Target, a DUF551 domain-containing protein from the Patescibacteria group (possibly a single domain of it): MIVPKINDWVAYRDRSDGPGKVVAVDKKKEMFTADFLTEPDYENPSVGSPERSGWLSFSEIEYIISEPKKIAELEKEYSNST

Starting antibody Fv: VH: QVQLQESGPGLVKPSETLSLTCTVSGGSISSGGFIGGWIRQPPGKGLEWIGSIRRHLPPKYNPSLKSRVTISVDTSKNQFSLKMNSMTAADTAVYYCARFGGRVYDGGTGTYRHPIEYWGQGTLVTVSS VL: QSALTQPPSVSGAPGQRVAISCTGSSANIGAGKSVHWYQQLPRTAPKLLIYGNSKRPSGVPDRFSGSQSGTSASLVITGLQPEDEADYFCQSYDSSPRADVFGTGTKVTVL

Computed backbone of the complex, before any changes:
């Protein structure tokens, strides 16, 4: 089971969502929250990327993104969006 | 306005590889929120999701097709593509490229799903023995 | 389950109400996965009709409505009109196998 750390970038399984930057971790409940790079909300177009998720299960993490070049690209995109 | 256009051959021989390209206009596929996909529909039948691709992540594929399918992106041309190996007569269908729309909260998982908002016009691919 | 089950056809006279069921399982609709609906007019690409179980995109008339309960969803068309004659597909996400899944499709005939 993958255990994320704050500031990790995760690929979340079973979703077409983009990568998410981990914001909070609850190790007891095995859950986390993250800011996802995604399309604006269909019902609330003013709510865009990134958007903070609710609590998500560790069990659906596909992998943690580890390539330094890809992390740098994601951090740049995240910073431009915030 | 986002628009999608499929291009590729309409006829493929059995056992050969299908190669289709989707050209996107009115929006950038380099955006972190872009999700593109491929759906097919055999004549007179229902819709089947083939796979989806999002920037920064590997493609996701229908498990029943995964061994034969590759989806890729060419950001310099604002295009994404489908390759499907080992075509048979059962693969004869209209192939649609698609862009998923804005997210919709998925109350059961604390996450969200994306409806398919933009569809290409479709291209018929016939596999002829 | 690899597909959501819909009746093959339903029919109604102009002005009447028709309903289209979309039956899933505990791995998709029953797990709370959202249902989207598409209208496919003859010889055209599908068009998004309903998203997130019950929401209408801009430009879709309010005579189209959607709902979800248990492992099933429903599309209702009231005030049926000749231009509503089309194929209708539901869509959800199946966690086993992990895939976007469509319904089997329903042809609506206007009598």
């Amino acid at each position: 089971m993958i255990v994320p750390k704050i500031n990790d970038w995760v690929a979340y399984r079973d979703r077409s969502d983009g990568p998410g930057k981990v914001v909070a971790v609850d190790k007891k409940k095995e859950m986390f929250t993250a800011d996802f790079l995604t399309e604006p909300d269909y019902e609330n177009p003013s709510v865009g990327s990134p958007e903070r998720s609710g609590w998500l299960s560790f069990s659906e993490i596909e992998y943690i993104i580890s390539e330094p070049k890809k992390i740098a690209e994601l951090e740049k995109e995240y910073s431009n969006s915030t | 306005q986002v628009q999608l256009q499929e291009s590729g051959p309409g006829l493929v021989k059995p056992s050969e590889t299908l190669s289709l390209t989707c050209t996107v206009s009115g929006g950038s596929i380099s955006s972190g929120g872009f999700i593109g996909g491929w759906i097919r529909q055999p004549p007179g039948k229902g819709l089947e999701w083939i796979g989806s691709i999002r920037r920064h992540l590997p493609p996701k594929y229908n498990p029943s097709l995964k061994s034969r399918v590759t989806i890729s992106v060419d950001t310099s041309k604002n295009q994404f593509s489908l390759k499907m190996n080992s075509m048979t007569a059962a693969d004869t269908a209209v192939y649609y490229c698609a862009r998923f729309g804005g997210r919709v909260y998925d109350g059961g998982t604390g996450t969200y799903r994306h409806p398919i908002e933009y569809w290409g016009q479709g291209t018929l691919v016939t596999v002829s023995s | 389950q690899s597909a959501l089950t819909q009746p093959p056809s339903v029919s109604g006279a102009p002005g009447q109400r028709v309903a289209i069921s979309c039956t899933g399982s505990s791995a998709n609709i029953g797990a709370g996965k959202s249902v989207h609906w598409y209208q496919q007019l003859p010889r055209t690409a599908p068009k998004l009709l309903i998203y997130g179980n019950s929401k209408r995109p801009s430009g879709v008339p309010d005579r189209f409505s959607g709902s979800q309960s248990g492992t099933s969803a429903s599309l209702v068309i009231t005030g049926l009109q000749p231009e509503d004659e089309a194929d209708y597909f539901c869509q959800s996400y199946d966690s086993s196998p992990r895939a976007d899944v469509f319904g089997t499709g329903t042809k609506v005939t206007v009598l």

The site included an acidic loop at Glu39 to Glu43, a polar loop at Arg13 to Asp17, strand residues such as Pro19, Leu37, Glu62 and Tyr63, and a helical face carrying Lys70, Glu73, Leu74 and Glu77. Antibody residues are marked HC (heavy chain) or LC (light chain) and numbered sequentially along each chain, while unmarked residues belong to the target.

Every structure and binding outcome here was computed rather than measured. Each mutant was built on and compared with the baseline, the best design up to that point. The starting Fv had no reliable pose on the target.

HC P58I, in CDR-H2, was predicted to strengthen binding and became the baseline. The Fv now adopted a defined pose, with HC Ile58 lying against Tyr63 and hydrogen bonding to it through the backbone. Replacing proline frees a backbone NH and relaxes the chain, which may have helped the loop fit along the target's strand.

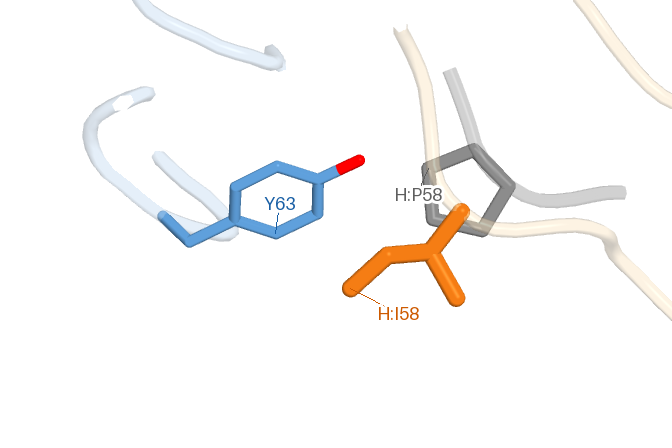
HC P58I beside Tyr63, with the old side chain in gray, the new one in orange and target residues in blue. In every panel, a dashed line is a polar contact in that particular model; the text counts only contacts that most of the models share.

The CDR-H3 mutant HC H114A was expected to be a much weaker binder and was dropped. HC His114 had rested on Ser16 and formed hydrogen bonds with it, including to its backbone. With alanine there was no dependable pose, suggesting that this baseline relied on the histidine to hold the Ser16 loop.

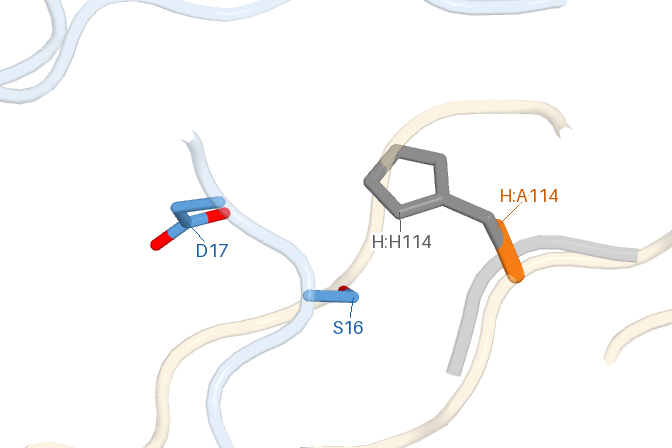
HC H114A laid onto the earlier design's pose, with Ser16 and Asp17.

HC R55K left predicted binding about the same and was not kept. This CDR-H2 position exchanged a salt bridge with Glu73 for one with Glu77, a helical turn away. Either positive side chain apparently suited this acidic face.

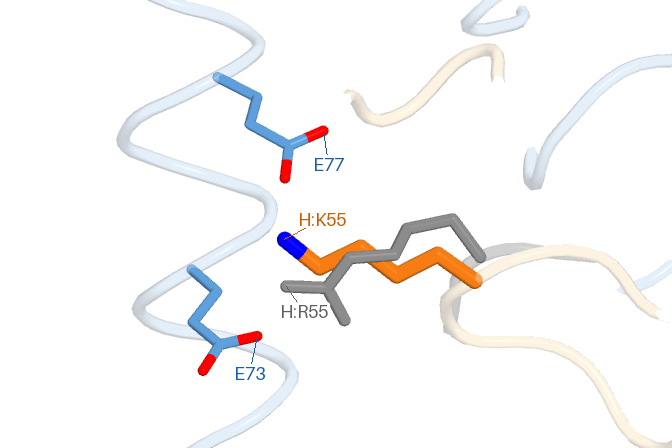
HC R55K with Glu73 and Glu77.

Little change in binding was predicted for HC K60T, also in CDR-H2, and the baseline stayed. The lysine's salt bridge with Glu62 gave way to a glancing contact, and the pose shifted. HC Arg55 left Glu73 for Leu37 and HC Ile35 met Glu39, which may have offset the loss.

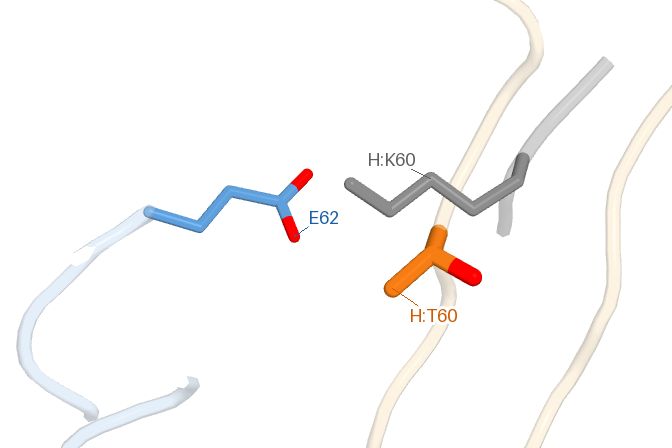
HC K60T next to Glu62.

Together, HC H56K and HC G102K were predicted to weaken binding sharply and were discarded. HC His56 in CDR-H2 had lain on Glu73 and Leu74, with hydrogen bonds to Glu77 and, through its backbone, Lys70. HC Gly102 in CDR-H3 had only grazed Glu39, Pro40 and Tyr42. The mutant had no reliable pose despite adding positive charge near acidic residues, and neither lysine could be blamed individually.

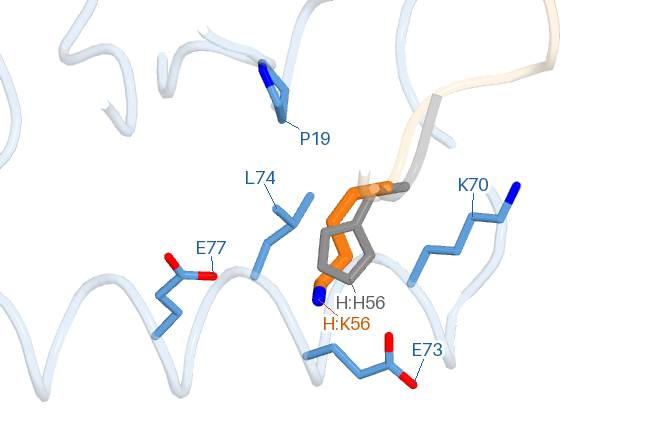
HC H56K with Pro19, Lys70, Glu73, Leu74 and Glu77.

HC I58Y was expected to bind about as well as the baseline, so isoleucine remained. Tyrosine preserved both the packing on Tyr63 and the backbone hydrogen bond to it. Since two such different side chains performed alike, the earlier gain may have owed more to removing proline than to a precise fit.

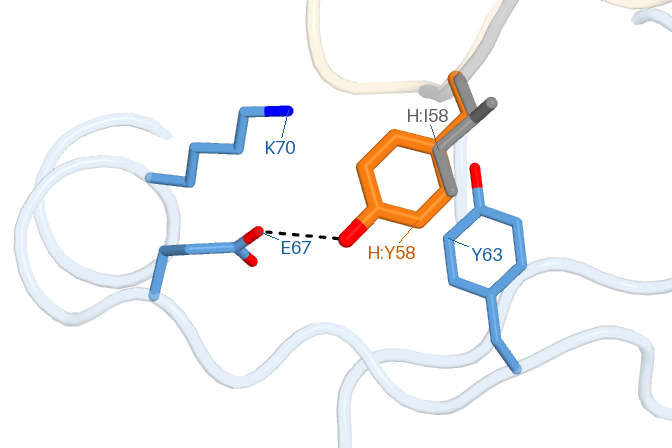
HC I58Y with Tyr63, Glu67 and Lys70.

HC R54Y, in CDR-H2, was predicted to strengthen binding and was carried forward. The arginine had lain along Ser16 to Gly18, hydrogen bonding to the Ser16 and Asp17 backbone. Tyrosine instead covered Gly18, Pro19, Leu37 and Glu77 and formed a hydrogen bond with Glu77. The pose shifted, bringing HC Leu57 onto Lys70 and Glu73. An aromatic ring with a polar tip plausibly suited this nonpolar patch bordered by an acid.

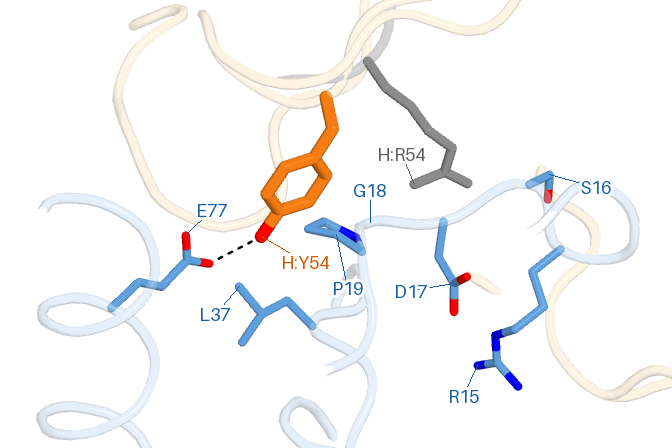
HC R54Y with Arg15 to Pro19, Leu37 and Glu77.

Combining HC L57N with HC F100A gave what was expected to be a far weaker binder, which was set aside. HC Leu57 had packed against Lys70, Glu73 and Leu74 and made a backbone hydrogen bond to Lys70, whereas asparagine only brushed Lys70. In CDR-H3, HC Phe100 had been in marginal contact with Glu39, and alanine had no lasting contact. In the shifted pose, HC Tyr54 lost Gly18, Pro19 and its bond to Glu77. Lost hydrophobic packing on the helix was a plausible cause, though the phenylalanine may also have supported its own loop.

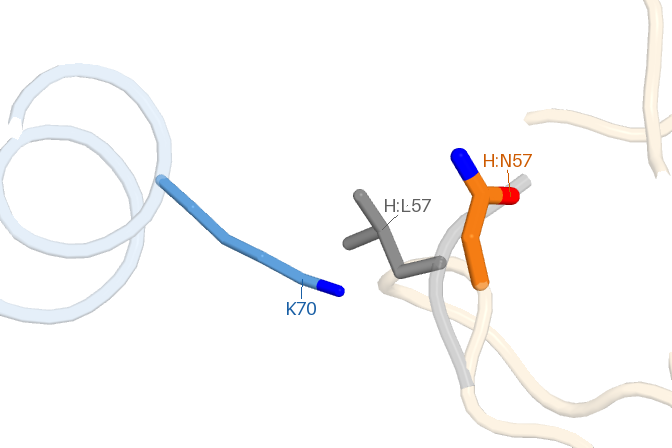
HC L57N near Lys70, with the old binder laid onto the new pose.

A large loss of binding was predicted for HC R55N with HC H114Y, and neither was kept. In this baseline HC Arg55 formed salt bridges with both Glu73 and Glu77, while HC His114 packed on Ser16 and Asp17 and made a backbone hydrogen bond to Ser16. The mutant could not be placed reliably. The missing charge, the bulkier ring or both could have been responsible.

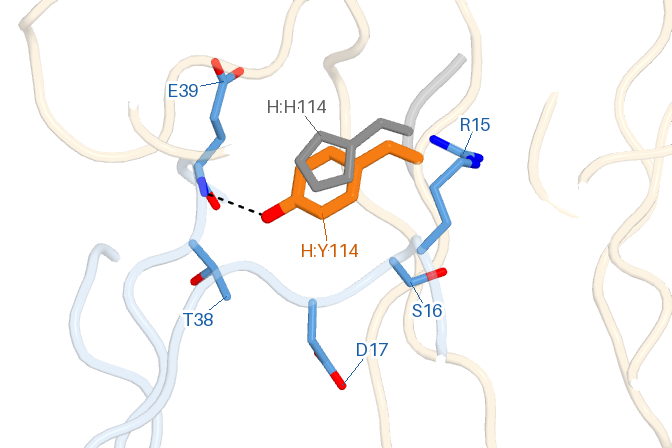
HC H114Y with Arg15, Ser16, Asp17, Thr38 and Glu39.

The CDR-H3 pair HC T109G and HC H114A was predicted to strengthen binding greatly and became the baseline. HC position 109 had no steady target contact before or after. HC Ala114 kept the backbone hydrogen bond to Ser16 but gave up the histidine's packing. Next to it, HC Arg113 traded a salt bridge with Asp14 for packing on Ser16 and hydrogen bonds to the Arg13 and Arg15 backbone, while LC Arg98 lost its salt bridge with Glu60.

The two smaller residues may have let the loop settle differently. HC H114A alone had fared badly before HC Tyr54 was present, so its effect appeared to depend on context, and neither mutation could take sole credit.

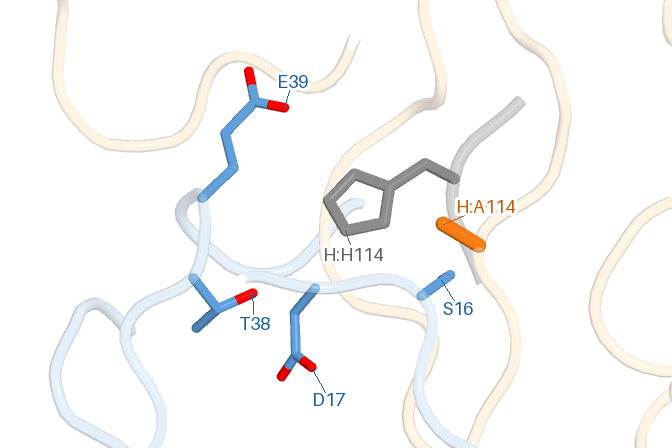
HC H114A with Ser16, Asp17, Thr38 and Glu39.

The mutant carrying HC G33S and HC L57Y was expected to be a much weaker binder and was dropped. HC Gly33 in CDR-H1 had sat at the edge of contact with Thr38, Glu39 and Glu77, and HC Leu57 against Lys70, Glu73 and Leu74. No dependable pose remained. Both mutations added bulk, so crowding at either position was possible.

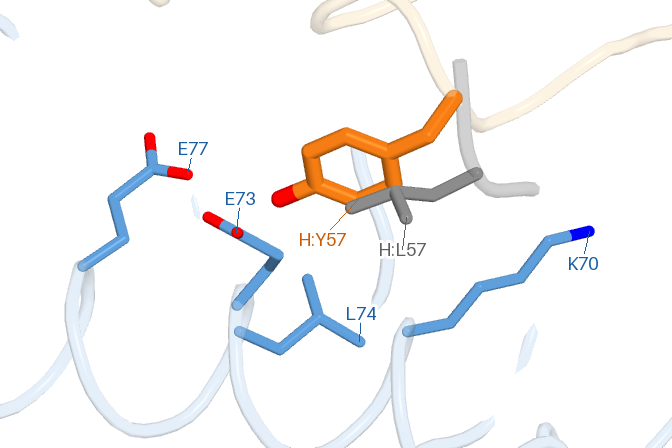
HC L57Y with Lys70, Glu73, Leu74 and Glu77.

HC K60Y plus HC R103Y was predicted to weaken binding severely, leaving the baseline in place. HC Lys60 had by then been hydrogen bonding to the backbone of Tyr12, Arg15 and Asp17. HC Arg103 in CDR-H3 had formed salt bridges with Asp41 and Glu51 and paired its backbone with that of Tyr42. The mutant had no reliable pose, perhaps because tyrosine could replace neither a charged donor among carbonyls nor a partner for two acids. The two effects were not separated.

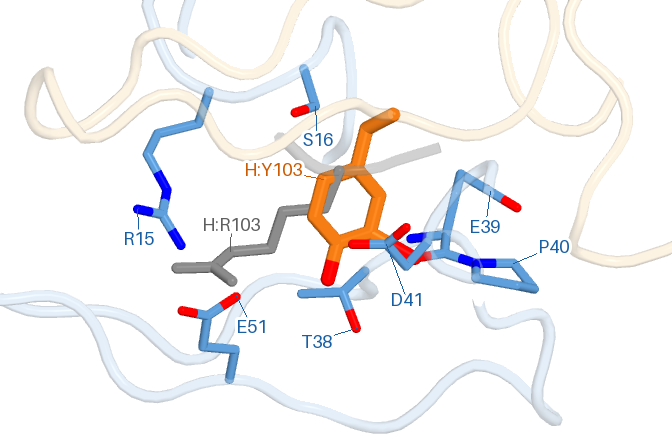
HC R103Y with Arg15, Ser16, Thr38 to Asp41 and Glu51.

For HC P59L, in CDR-H2, the prediction was much weaker binding, and proline was retained. The backbone hydrogen bond to Tyr63 survived, but HC Tyr54 lost its packing on Glu77, and HC Arg55 and HC His56 lost their salt bridge and packing, respectively, with Glu73. Unlike the proline that had preceded it, this one seemed to hold the loop in a shape that fitted the helix.

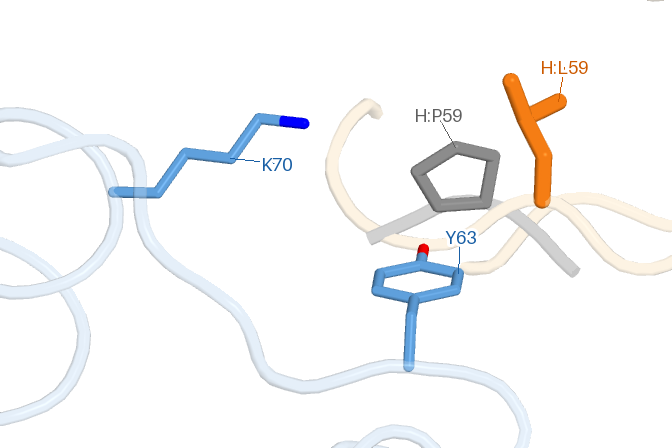
HC P59L with Tyr63 and Lys70.

HC Y61V was expected to be a weaker binder and was not adopted. Both residues made a backbone hydrogen bond to Glu62, but the salt bridge from HC Lys66 to Glu62 disappeared. The ring may have helped position this end of CDR-H2.

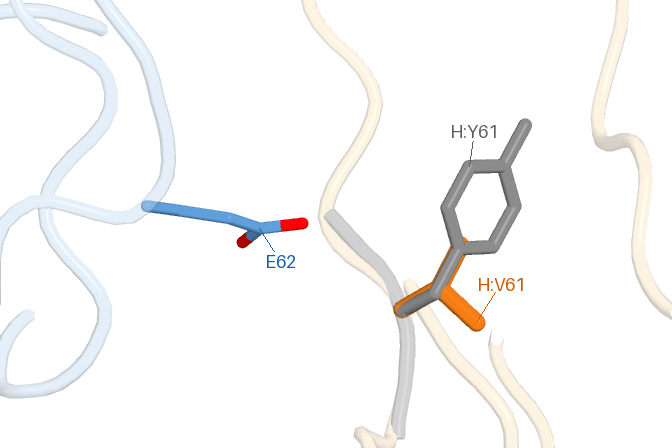
HC Y61V beside Glu62.

Pairing HC G32A with LC R56I was predicted to strengthen binding, and both entered the baseline. In CDR-H1, the alanine's methyl group packed on Glu77, which glycine had only skimmed. LC position 56, in CDR-L2, made no steady target contact with either side chain. The added packing offered a simple explanation, but an indirect effect of the LC mutation could not be excluded.

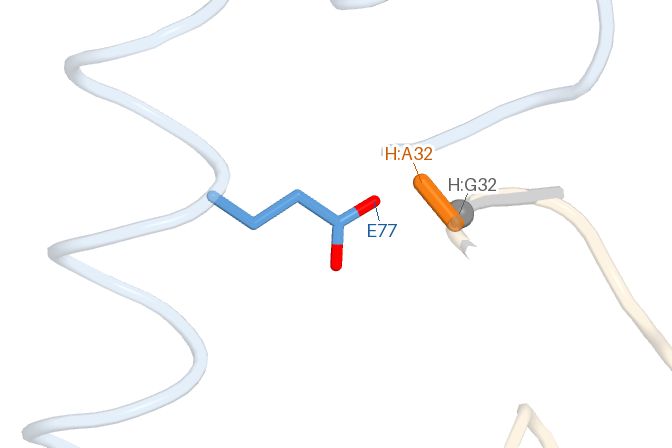
HC G32A next to Glu77.

HC T111Y, in CDR-H3, was predicted to weaken binding and was left out. Threonine had rested on Asp14, while tyrosine reached Arg15, Glu51 and Ser53 and hydrogen bonded to the Arg52 backbone. However, HC Gly110 lost its backbone bond to Arg15, and HC Tyr112 lost its backbone pairing with Ser16 and its packing on Asp17. The larger ring probably gained its contacts by pulling its neighbors out of place.

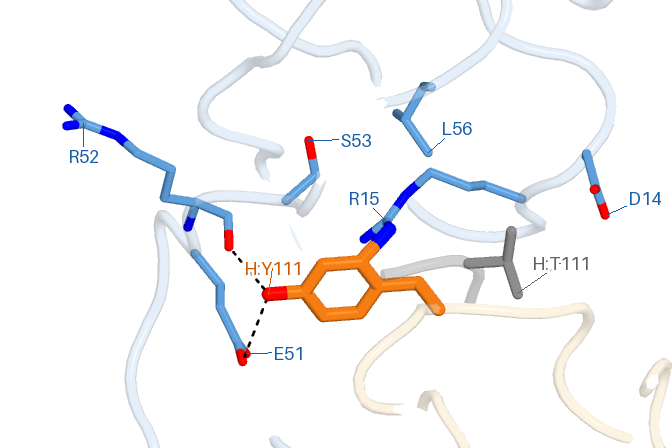
HC T111Y with Asp14, Arg15, Glu51 to Ser53 and Leu56.

With HC G33R, the Fv was expected to be a weaker binder, so glycine stayed. Where glycine had made only faint contacts, arginine formed a salt bridge with Glu77, packed on Glu39 and Pro40, and hydrogen bonded to Ser49, Ser81 and the Thr38 backbone. HC Ile58 lost its packing on Leu74, but the contacts did not otherwise explain the decline.

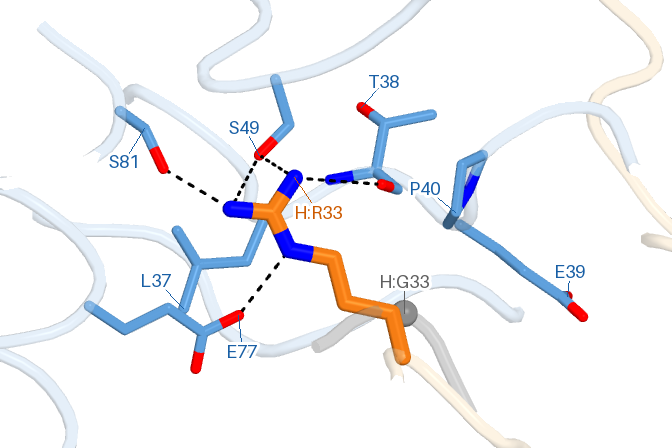
HC G33R with Leu37 to Pro40, Ser49, Glu77 and Ser81.

HC Y112W together with LC Y93R was predicted to weaken binding substantially and was discarded. HC Tyr112 had packed on Arg15 and Asp17 and paired its backbone with Ser16, whereas tryptophan had only a backbone bond to Arg15. LC Tyr93 in CDR-L3 had covered Arg13, Asp14 and Glu60, hydrogen bonding to Glu60. Arginine touched Asp14 and bonded to the Arg13 backbone but lost Glu60. Backbone bonds from HC Tyr61 and HC Gly110 also vanished, suggesting a wider disturbance that either mutation might have caused.

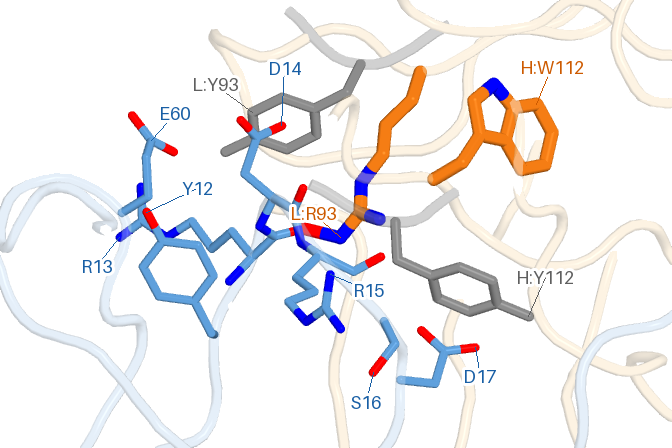
LC Y93R and HC Y112W with Tyr12 to Asp17 and Glu60.

The best design carried HC G32A, R54Y, P58I, T109G and H114A, plus LC R56I. It had a confidently modelled interface and was expected to be a much stronger binder than the starting Fv.

Final sequence: VH: QVQLQESGPGLVKPSETLSLTCTVSGGSISSAGFIGGWIRQPPGKGLEWIGSIYRHLIPKYNPSLKSRVTISVDTSKNQFSLKMNSMTAADTAVYYCARFGGRVYDGGGGTYRAPIEYWGQGTLVTVSS VL: QSALTQPPSVSGAPGQRVAISCTGSSANIGAGKSVHWYQQLPRTAPKLLIYGNSKIPSGVPDRFSGSQSGTSASLVITGLQPEDEADYFCQSYDSSPRADVFGTGTKVTVL

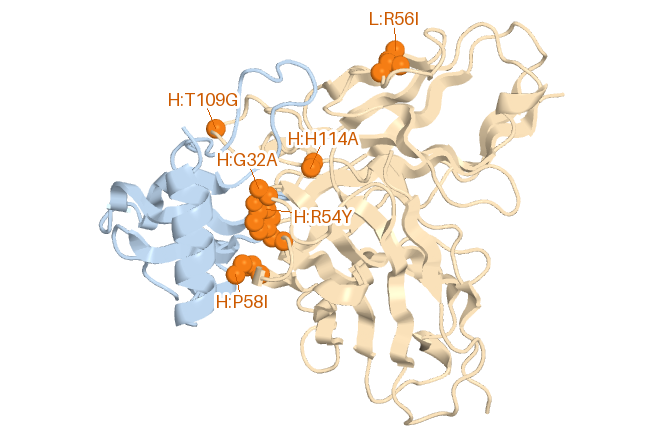
The final complex, with the target in pale blue, the binder in pale orange and side chains that differ from the start as orange spheres.

Overall, the predictions favored a CDR-H2 fitted against the target's strands and helix. This meant a tyrosine at HC 54 over Pro19 and Leu37, a positive side chain at HC 55 for Glu73 and Glu77, and a hydrophobic residue other than proline at HC 58. Proline at HC 59 and tyrosine at HC 61 were preferred where the backbone met Tyr63 and Glu62. HC His56 and HC Leu57 lined the helix, although they were only replaced in double mutants.

On the Arg13 to Asp17 loop, the favored arrangement used hydrogen bonds from HC Lys60 and HC 110, 112 and 113, with packing from HC Thr111, HC Tyr112 and LC Tyr93. Small residues at HC 109 and 114 were favored as a pair. Positive side chains met other acids, with HC Arg99 at Glu39, LC Lys33 at Asp14 and LC Lys55 at Glu43, while HC Arg103 lay along the acidic loop. The predictions argued against large side chains at HC 33 and 111, against adding positive charge simply because acids were nearby, and against gaining new contacts at the expense of existing backbone hydrogen bonds.